# Tuning a nanobody against a ray profilin

A tyrosine on a helix, close to a short loop and a strand, is the landmark of this site on profilin-4 isoform X2 from Batoidea, the rays and skates. The binder was a 114-residue nanobody. All structures and binding effects here are computed estimates, and none has been checked by experiment.

Target sequence, possibly a single domain: MCGNGKNKDKLKMGEYHDLLTQSLLATNHVQDCAIIQLKNLSVMTASIGFKLNTEEIRAFWNAFKQPDIIREYGLFFRNVNYICVRADKDSIYSKYNERGLIFVKTGMYIICATYTKGMYPSVCVEAVEKLGDYFKTKGK

Starting nanobody: QVQLVESGGGLVQAEGSLRLSCLVSGDSFFVNFMGWYRQAPGKQREFVARIFGNGITKYADSVRGRFTISKDNSKKTLYLQMGSLQPEDTAVYYCRLYGSGDYWGQGTQVTVSS

The predicted pose of the binder on its target:
Amino acid sequence: MCGNGKNKDKLKMGEYHDLLTQSLLATNHVQDCAIIQLKNLSVMTASIGFKLNTEEIRAFWNAFKQPDIIREYGLFFRNVNYICVRADKDSIYSKYNERGLIFVKTGMYIICATYTKGMYPSVCVEAVEKLGDYFKTKGK
Amino acid sequence: QVQLVESGGGLVQAEGSLRLSCLVSGDSFFVNFMGWYRQAPGKQREFVARIFGNGITKYADSVRGRFTISKDNSKKTLYLQMGSLQPEDTAVYYCRLYGSGDYWGQGTQVTVSS
């Protein structure tokens, strides 16, 4: 690695989309996904057609602040009450039947992904966690 | 931003009934659940009832069978129907909305006389 110290290398917007595509969509076990910037709670990049509104993004951020509530009551998203599988300060895994909603939080981002029938939840979860770890090694 | 305004509190005789309302105003937003909490003098605020976005409800043991939580999405209003009221139900009742934020109303007083 040429760089020393974190955050000296700024990723371009296209590089974030490439990370999303190669790390998540290319697995074929992620339906929709987004990288959310914590600084202003906005979408950095997302899969085509996956449009999160400001209120949805704030709810995701709020869930990380109060994971006990999510563990007990789950997370409501687009008319589905997802049952919590795991919730802590860095990761929230939730599901309803064959559908899943996965979040990983880093220092600078929330990575959001969904899966649906025909997709393996374990592959989706692993992919999201690996991308989160990648950002954490970059100090992001 | 979201504002919650409770109404319907007051003085009622034991074994009586009251219906509390909570009007939600502000821009549309994501809602995980809404609920009612209460705080009696000298006590900590306690959970009373909760309704989730999918309609599932939960109640504190002390009110189960006597209170009913419901919502009317077209009126943006949460309700708490309180029946068989007892002096121990005397408290300030607060509406809560949890989702894109965690919002509370200023409360409405319920006083149950014996």

Numbering runs sequentially along each chain, with no antibody scheme. At the start, the nanobody's CDR1 loop reached from target Glu55 to Phe76, CDR2 lay against the landmark Tyr73, and CDR3 met Asn62 and Gln66. Each design was built on, and compared with, the current lead, the best design up to that point.

## 1. Phe52Pro/Gly101Tyr

Phe52 in CDR2 rested on target Tyr73, and Gly101 in CDR3 grazed target Asn62. The design ranked lower, so the starting nanobody remained the lead. No reliable pose emerged. Proline restricts a backbone and replacing glycine removes flexibility, so either mutation may have distorted its loop.

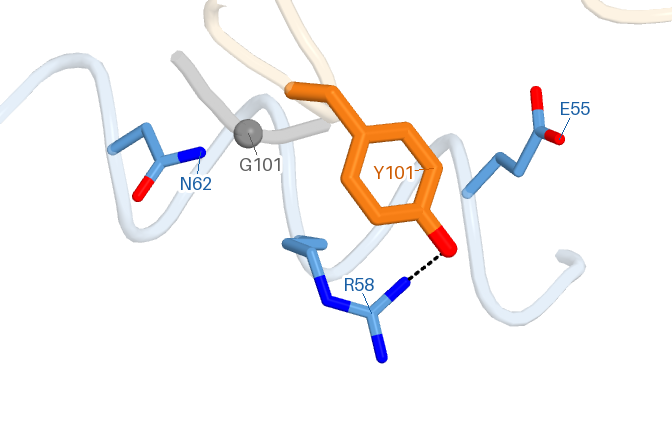
Gly101Tyr near target Glu55, Arg58 and Asn62, with the old side chain gray, the new one orange and target residues blue. Throughout, dashed lines are the polar contacts of just the one model drawn; the discussion ignores those that don't recur across predictions.

## 2. Phe29Tyr/Phe52Leu

The backbone of Phe29 in CDR1 hydrogen-bonded to target Glu55, while Phe52 lay on target Tyr73. This design was far more likely to bind, by the model, and became the current lead.

Tyr29 only brushed Glu55, and Leu52 made light contact with target Tyr73 and Asn81. Hydrogen bonds disappeared from nanobody Phe30 to Glu55, Arg50 to Tyr73, and Tyr98 to Asn62, although Tyr98 bonded to that residue's backbone in the new lead. These contacts do not explain the gain, and neither mutation can be credited alone.

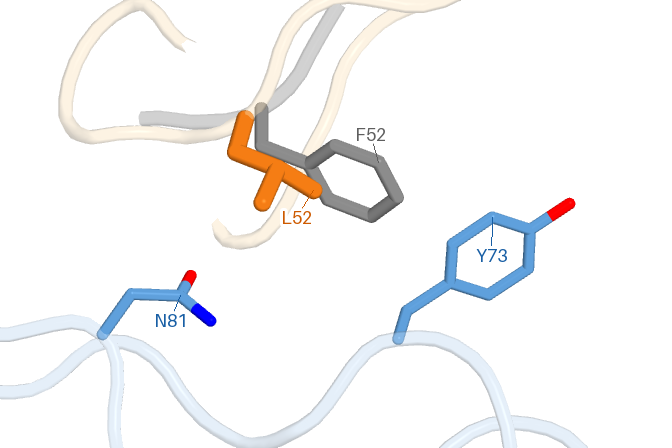
Phe52Leu beside target Tyr73 and Asn81.

## 3. Phe30Gly/Gly53Ala

Phe30 in CDR1 covered target Glu55, Glu56 and Ala59, and Gly53 in CDR2 skimmed target Phe76 and Asn81. The pair was predicted to destabilize the complex greatly and was dropped. The model could not place the nanobody with confidence. Glycine may have loosened CDR1, or alanine may have disturbed CDR2.

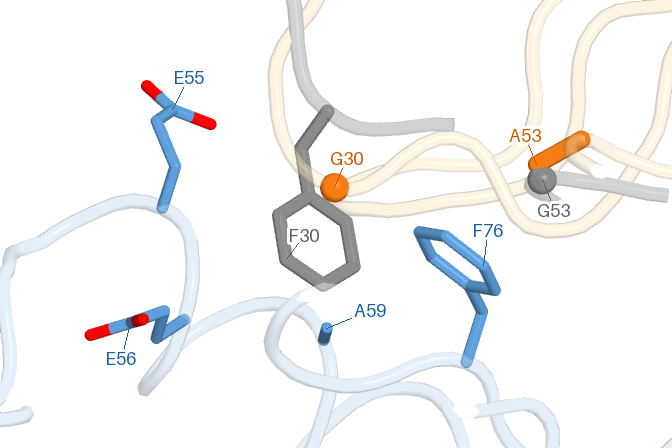
Phe30Gly/Gly53Ala with target Glu55, Glu56, Ala59 and Phe76.

## 4. Asp27Tyr/Phe33Leu

In CDR1, Asp27 lay at the fringe of target Glu55, while Phe33 sat against target Ile69 and Tyr73. The result ranked below the current lead.

Tyr27 found no lasting contact, and Leu33 kept Tyr73 but lost Ile69. Nanobody Phe30 and Asn32 gained packing against target Phe77 and Phe76, respectively, but Asn32 lost its hydrogen bond to the target's Gly74 backbone. A flat ring may span this hydrophobic patch better than leucine does.

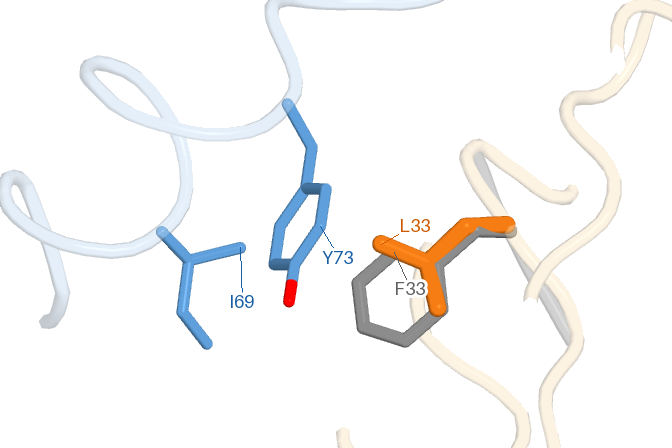
Phe33Leu against target Ile69 and Tyr73.

## 5. Asp102Tyr

Asp102 in CDR3 made only glancing contact with target Gln66. Tyrosine here made binding much less likely, by the model, and was not kept. With no dependable pose, the cause is uncertain, but a small carboxylate probably suits this polar edge better than a bulky ring.

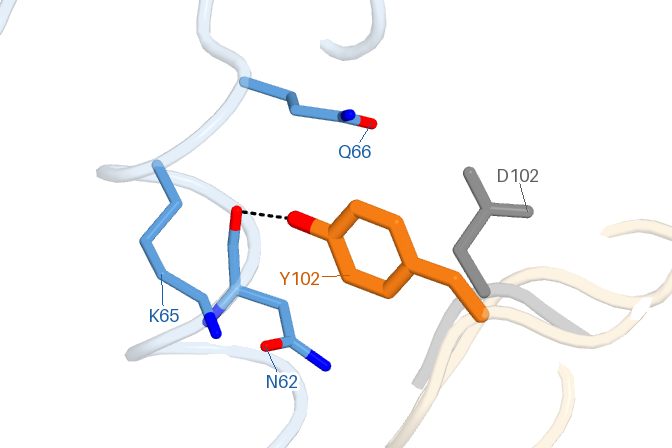
Asp102Tyr near target Asn62, Lys65 and Gln66.

## 6. Phe33Leu/Asn54Leu

Phe33 bridged target Ile69 and Tyr73, and Asn54 in CDR2 leaned on target Phe76. The design ranked far lower, leaving the lead unchanged, and its pose was unresolved. Leu33 had permitted a pose in design 4, which casts some suspicion on Leu54, though neither was tested alone.

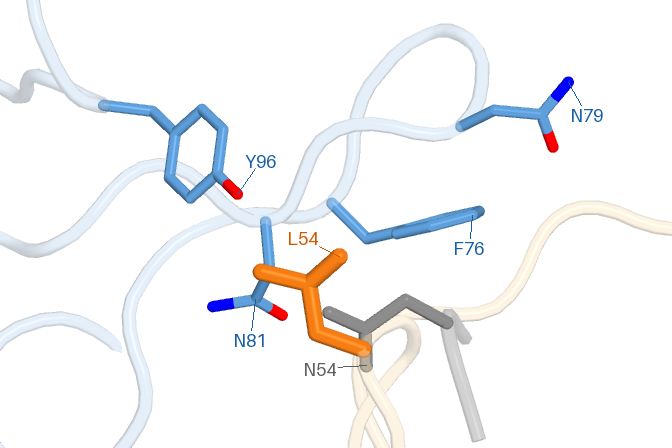
Asn54Leu among target Phe76, Asn79, Asn81 and Tyr96.

## 7. Ser28Phe/Asn32Leu

In CDR1, Ser28 touched and hydrogen-bonded to target Glu55, while Asn32 bonded to the backbone of target Gly74 and Phe76. The model predicted strong destabilization, and both mutations were discarded. It gave no trustworthy pose. Neither new side chain can hydrogen-bond, so polar partners on the target may have gone unsatisfied.

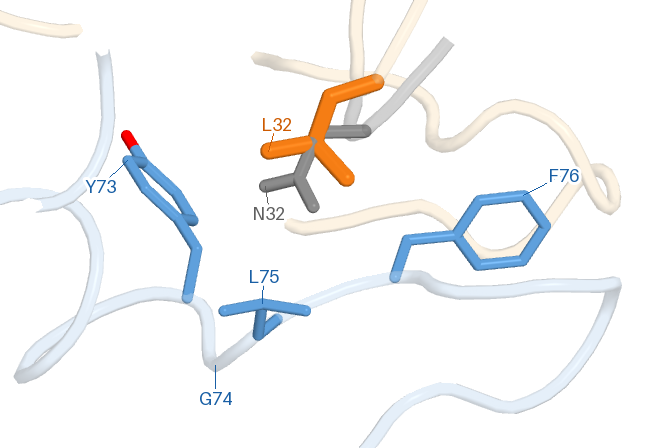
Asn32Leu beside target Tyr73, Gly74, Leu75 and Phe76.

## 8. Asn32Val

Here Asn32, with its bonds to the target's Gly74 and Phe76 backbone, was changed alone. The design fell far down the ranking and was set aside, again without a convincing pose. An asparagine amide can both donate and accept hydrogen bonds, and valine's inability to do either is a likely cause.

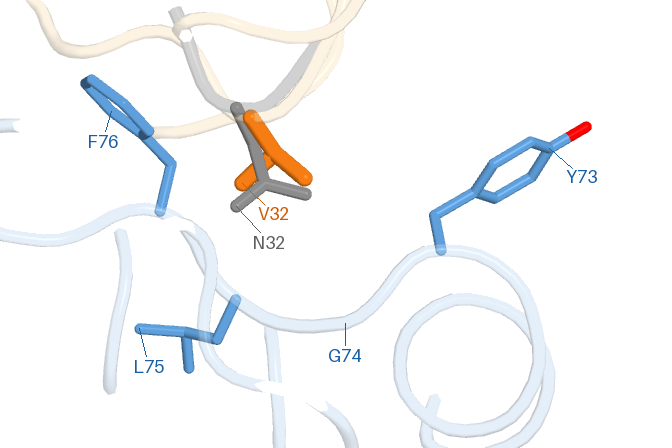
Asn32Val, laid onto the earlier design's pose, with target Tyr73, Gly74, Leu75 and Phe76.

## 9. Phe33Ser/Tyr98His

Phe33 contacted target Ile69 and Tyr73. Tyr98 in CDR3 also touched Ile69 and hydrogen-bonded to the target's Asn62 backbone. By the model, the variant was far less likely to bind, so the lead stood. No clear binding arrangement was found. Shrinking both residues may have left Ile69 without a hydrophobic partner.

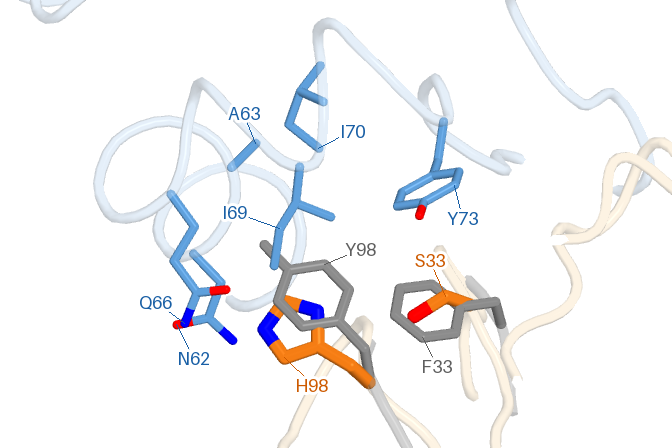
Phe33Ser/Tyr98His with target Asn62, Gln66, Ile69 and Tyr73.

## 10. Phe30Tyr/Gly53Tyr

Phe30 lay across target Glu55, Glu56 and Ala59, and Gly53 was just within reach of target Phe76 and Asn81. This pair ranked much lower and was not carried forward.

Yet Tyr30 kept those contacts, added packing on Phe76, and hydrogen-bonded to the target backbone at Phe76 and Phe77. Tyr53 also settled against Phe76. The contacts leave the loss unexplained, although strain from replacing Gly53 would fit design 3 as well.

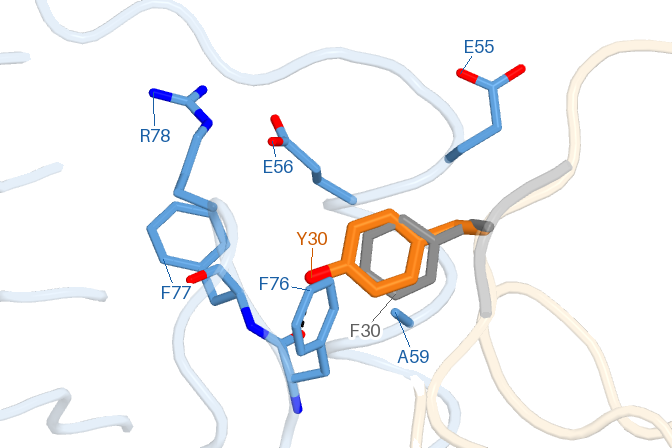
Phe30Tyr with target Glu55, Glu56, Ala59, Phe76 and Phe77.

## 11. Tyr98Ala/Gly99Arg

Tyr98 touched target Ile69 and bonded to the backbone of target Asn62, while the Gly99 backbone also bonded to Asn62. The mutations were predicted to destabilize the complex severely and were dropped. The pose was uncertain. Alanine offers no side-chain hydrogen bond, and arginine may not fit where glycine approached the helix closely.

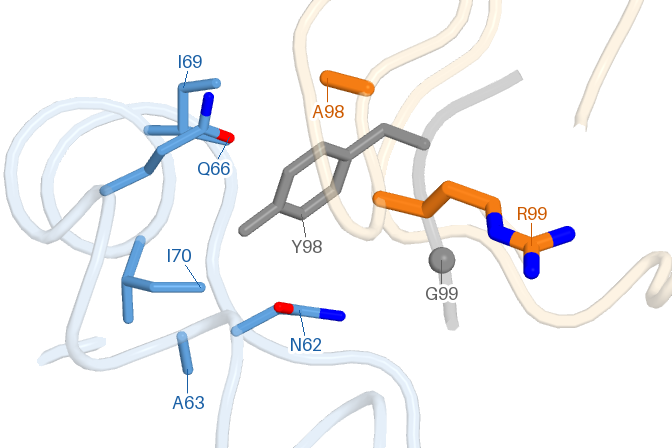
Tyr98Ala/Gly99Arg near target Asn62, Gln66 and Ile69.

## 12. Tyr98Asn

Tyr98, the partner of target Ile69 and the Asn62 backbone, was now replaced alone. The design ranked higher and became the current lead.

Asn98 gave up those contacts and hydrogen-bonded to target Gln66. Nanobody Asp102 also bonded to and nestled against Gln66, and framework Tyr37 gained a bond to target Tyr73. A compact amide probably let CDR3 gather around the glutamine. Small size may not suffice, although the earlier histidine and alanine each came with a second mutation.

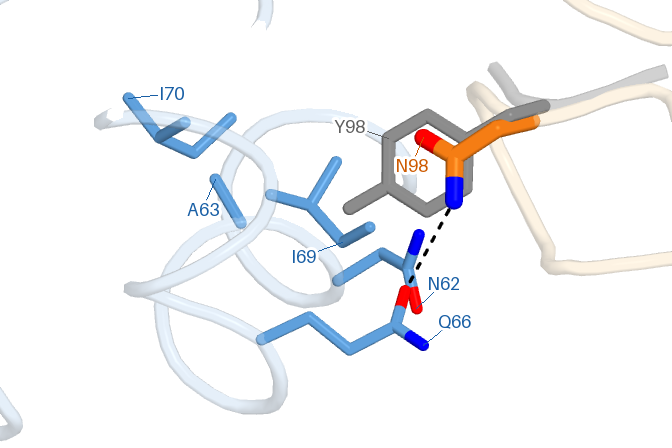
Tyr98Asn near target Asn62, Gln66 and Ile69.

## 13. Asn32Gln

Asn32 bonded to the backbone of target Gly74 and Phe76 and lay against Leu75. Lengthening it by a methylene made binding less likely, by the model, so asparagine stayed.

Gln32 kept the Phe76 bond and packed against that residue, but lost Gly74 and Leu75. A new salt bridge between nanobody Lys58 and target Glu72 did not compensate. Together with the valine result, this suggests that both the amide and its reach matter.

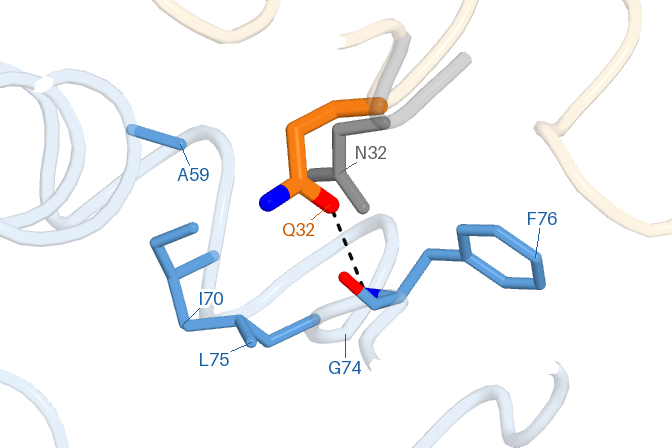
Asn32Gln beside target Gly74, Leu75 and Phe76.

## 14. Arg96Thr/Asp102Val

Arg96 in CDR3 lightly touched target Gln66 and Ile69, while Asp102 sat against Gln66 and hydrogen-bonded to it. The design ranked far below the lead, which was retained, and had no credible pose. Valine cannot make aspartate's bond, consistent with a need for a small polar residue, but losing Arg96 may also have mattered.

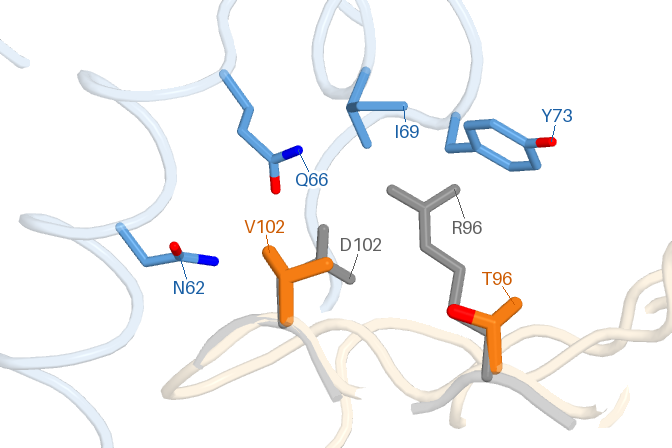
Arg96Thr/Asp102Val with target Asn62, Gln66, Ile69 and Tyr73.

## 15. Ser28Lys/Phe30Val

Ser28 rested against target Glu55, and Phe30 spread over target Glu55, Glu56, Ala59 and Phe76. The pair was predicted to stabilize the complex and became the current lead.

Lys28 and Val30 each packed against Glu55 alone. Nanobody Tyr37 lost its bond to target Tyr73, and Leu52 lost contact with target Asn81. A positive charge may suit this acidic helix, though no salt bridge appeared and the mutations were not separated. A ring at position 30 was evidently dispensable in this combination.

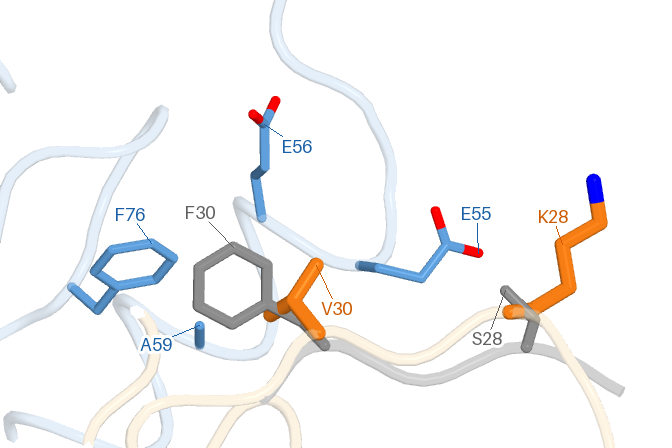
Ser28Lys/Phe30Val with target Glu55, Glu56, Ala59 and Phe76.

## 16. Phe33Met/Asn54Trp

Phe33 spanned target Ile69 and Tyr73, and Asn54 adjoined target Phe76. This design was much less likely to bind, by the model, and was not adopted.

Trp54 reached target Phe76, Asn79 and Val80, while Met33 held Tyr73 but lost Ile69, as leucine had. That recurring loss may matter, though a hydrophobic residue at position 54 could also be to blame.

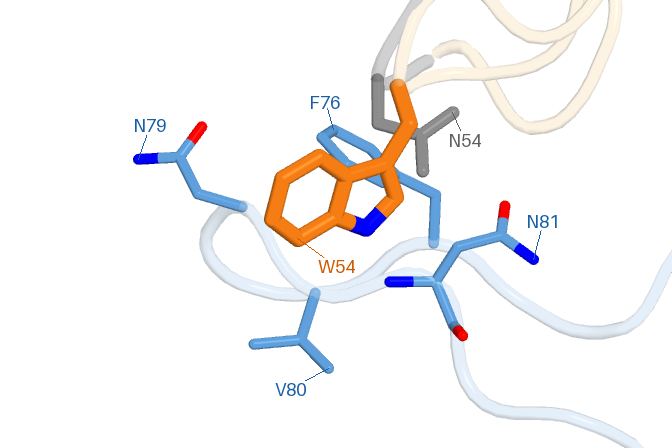
Asn54Trp with target Phe76, Asn79, Val80 and Asn81.

## What this target wants

Design 15 was the best overall, carrying Ser28Lys, Phe29Tyr, Phe30Val, Phe52Leu and Tyr98Asn. It ranked far above the start, with a confidently predicted interface.

Final nanobody: QVQLVESGGGLVQAEGSLRLSCLVSGDKYVVNFMGWYRQAPGKQREFVARILGNGITKYADSVRGRFTISKDNSKKTLYLQMGSLQPEDTAVYYCRLNGSGDYWGQGTQVTVSS

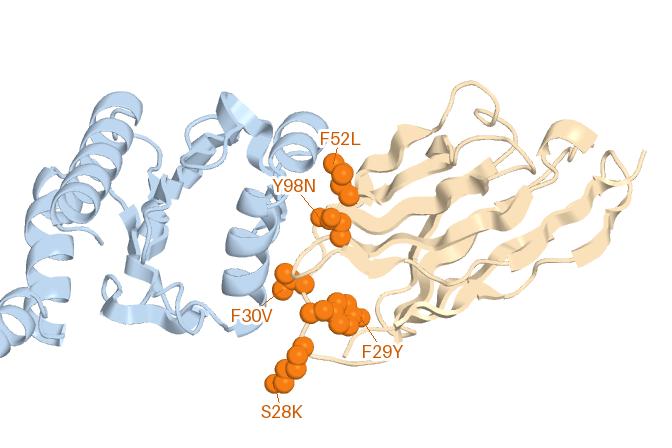
The final complex, with the target pale blue, the nanobody pale orange and side chains that differ from the start as orange spheres.

The predictions favor asparagine at nanobody position 32, bonding to the target's Gly74 and Phe76 backbone, and compact polar residues, Asn98 and Asp102, around target Gln66. Single mutations support these choices.

Paired mutations give weaker support for an aromatic Phe33 across target Ile69 and Tyr73, a small polar Asn54 beside target Phe76, and Gly99 bonding through its backbone to target Asn62. Lys28 and Val30 were favored together at target Glu55, as was the Tyr29/Leu52 pair at the interface margins. Nanobody Arg50 against Tyr73 and Ser100 against Glu55 completed the interface but were never varied.

The predictions argue against hydrophobic replacements at nanobody positions 32, 54 and 102, lengthening Asn32, and replacing Phe33 or the glycines at 53, 99 and 101. Extra contacts were a poor guide, since designs that added them with large rings ranked lower, while some that shed them ranked higher.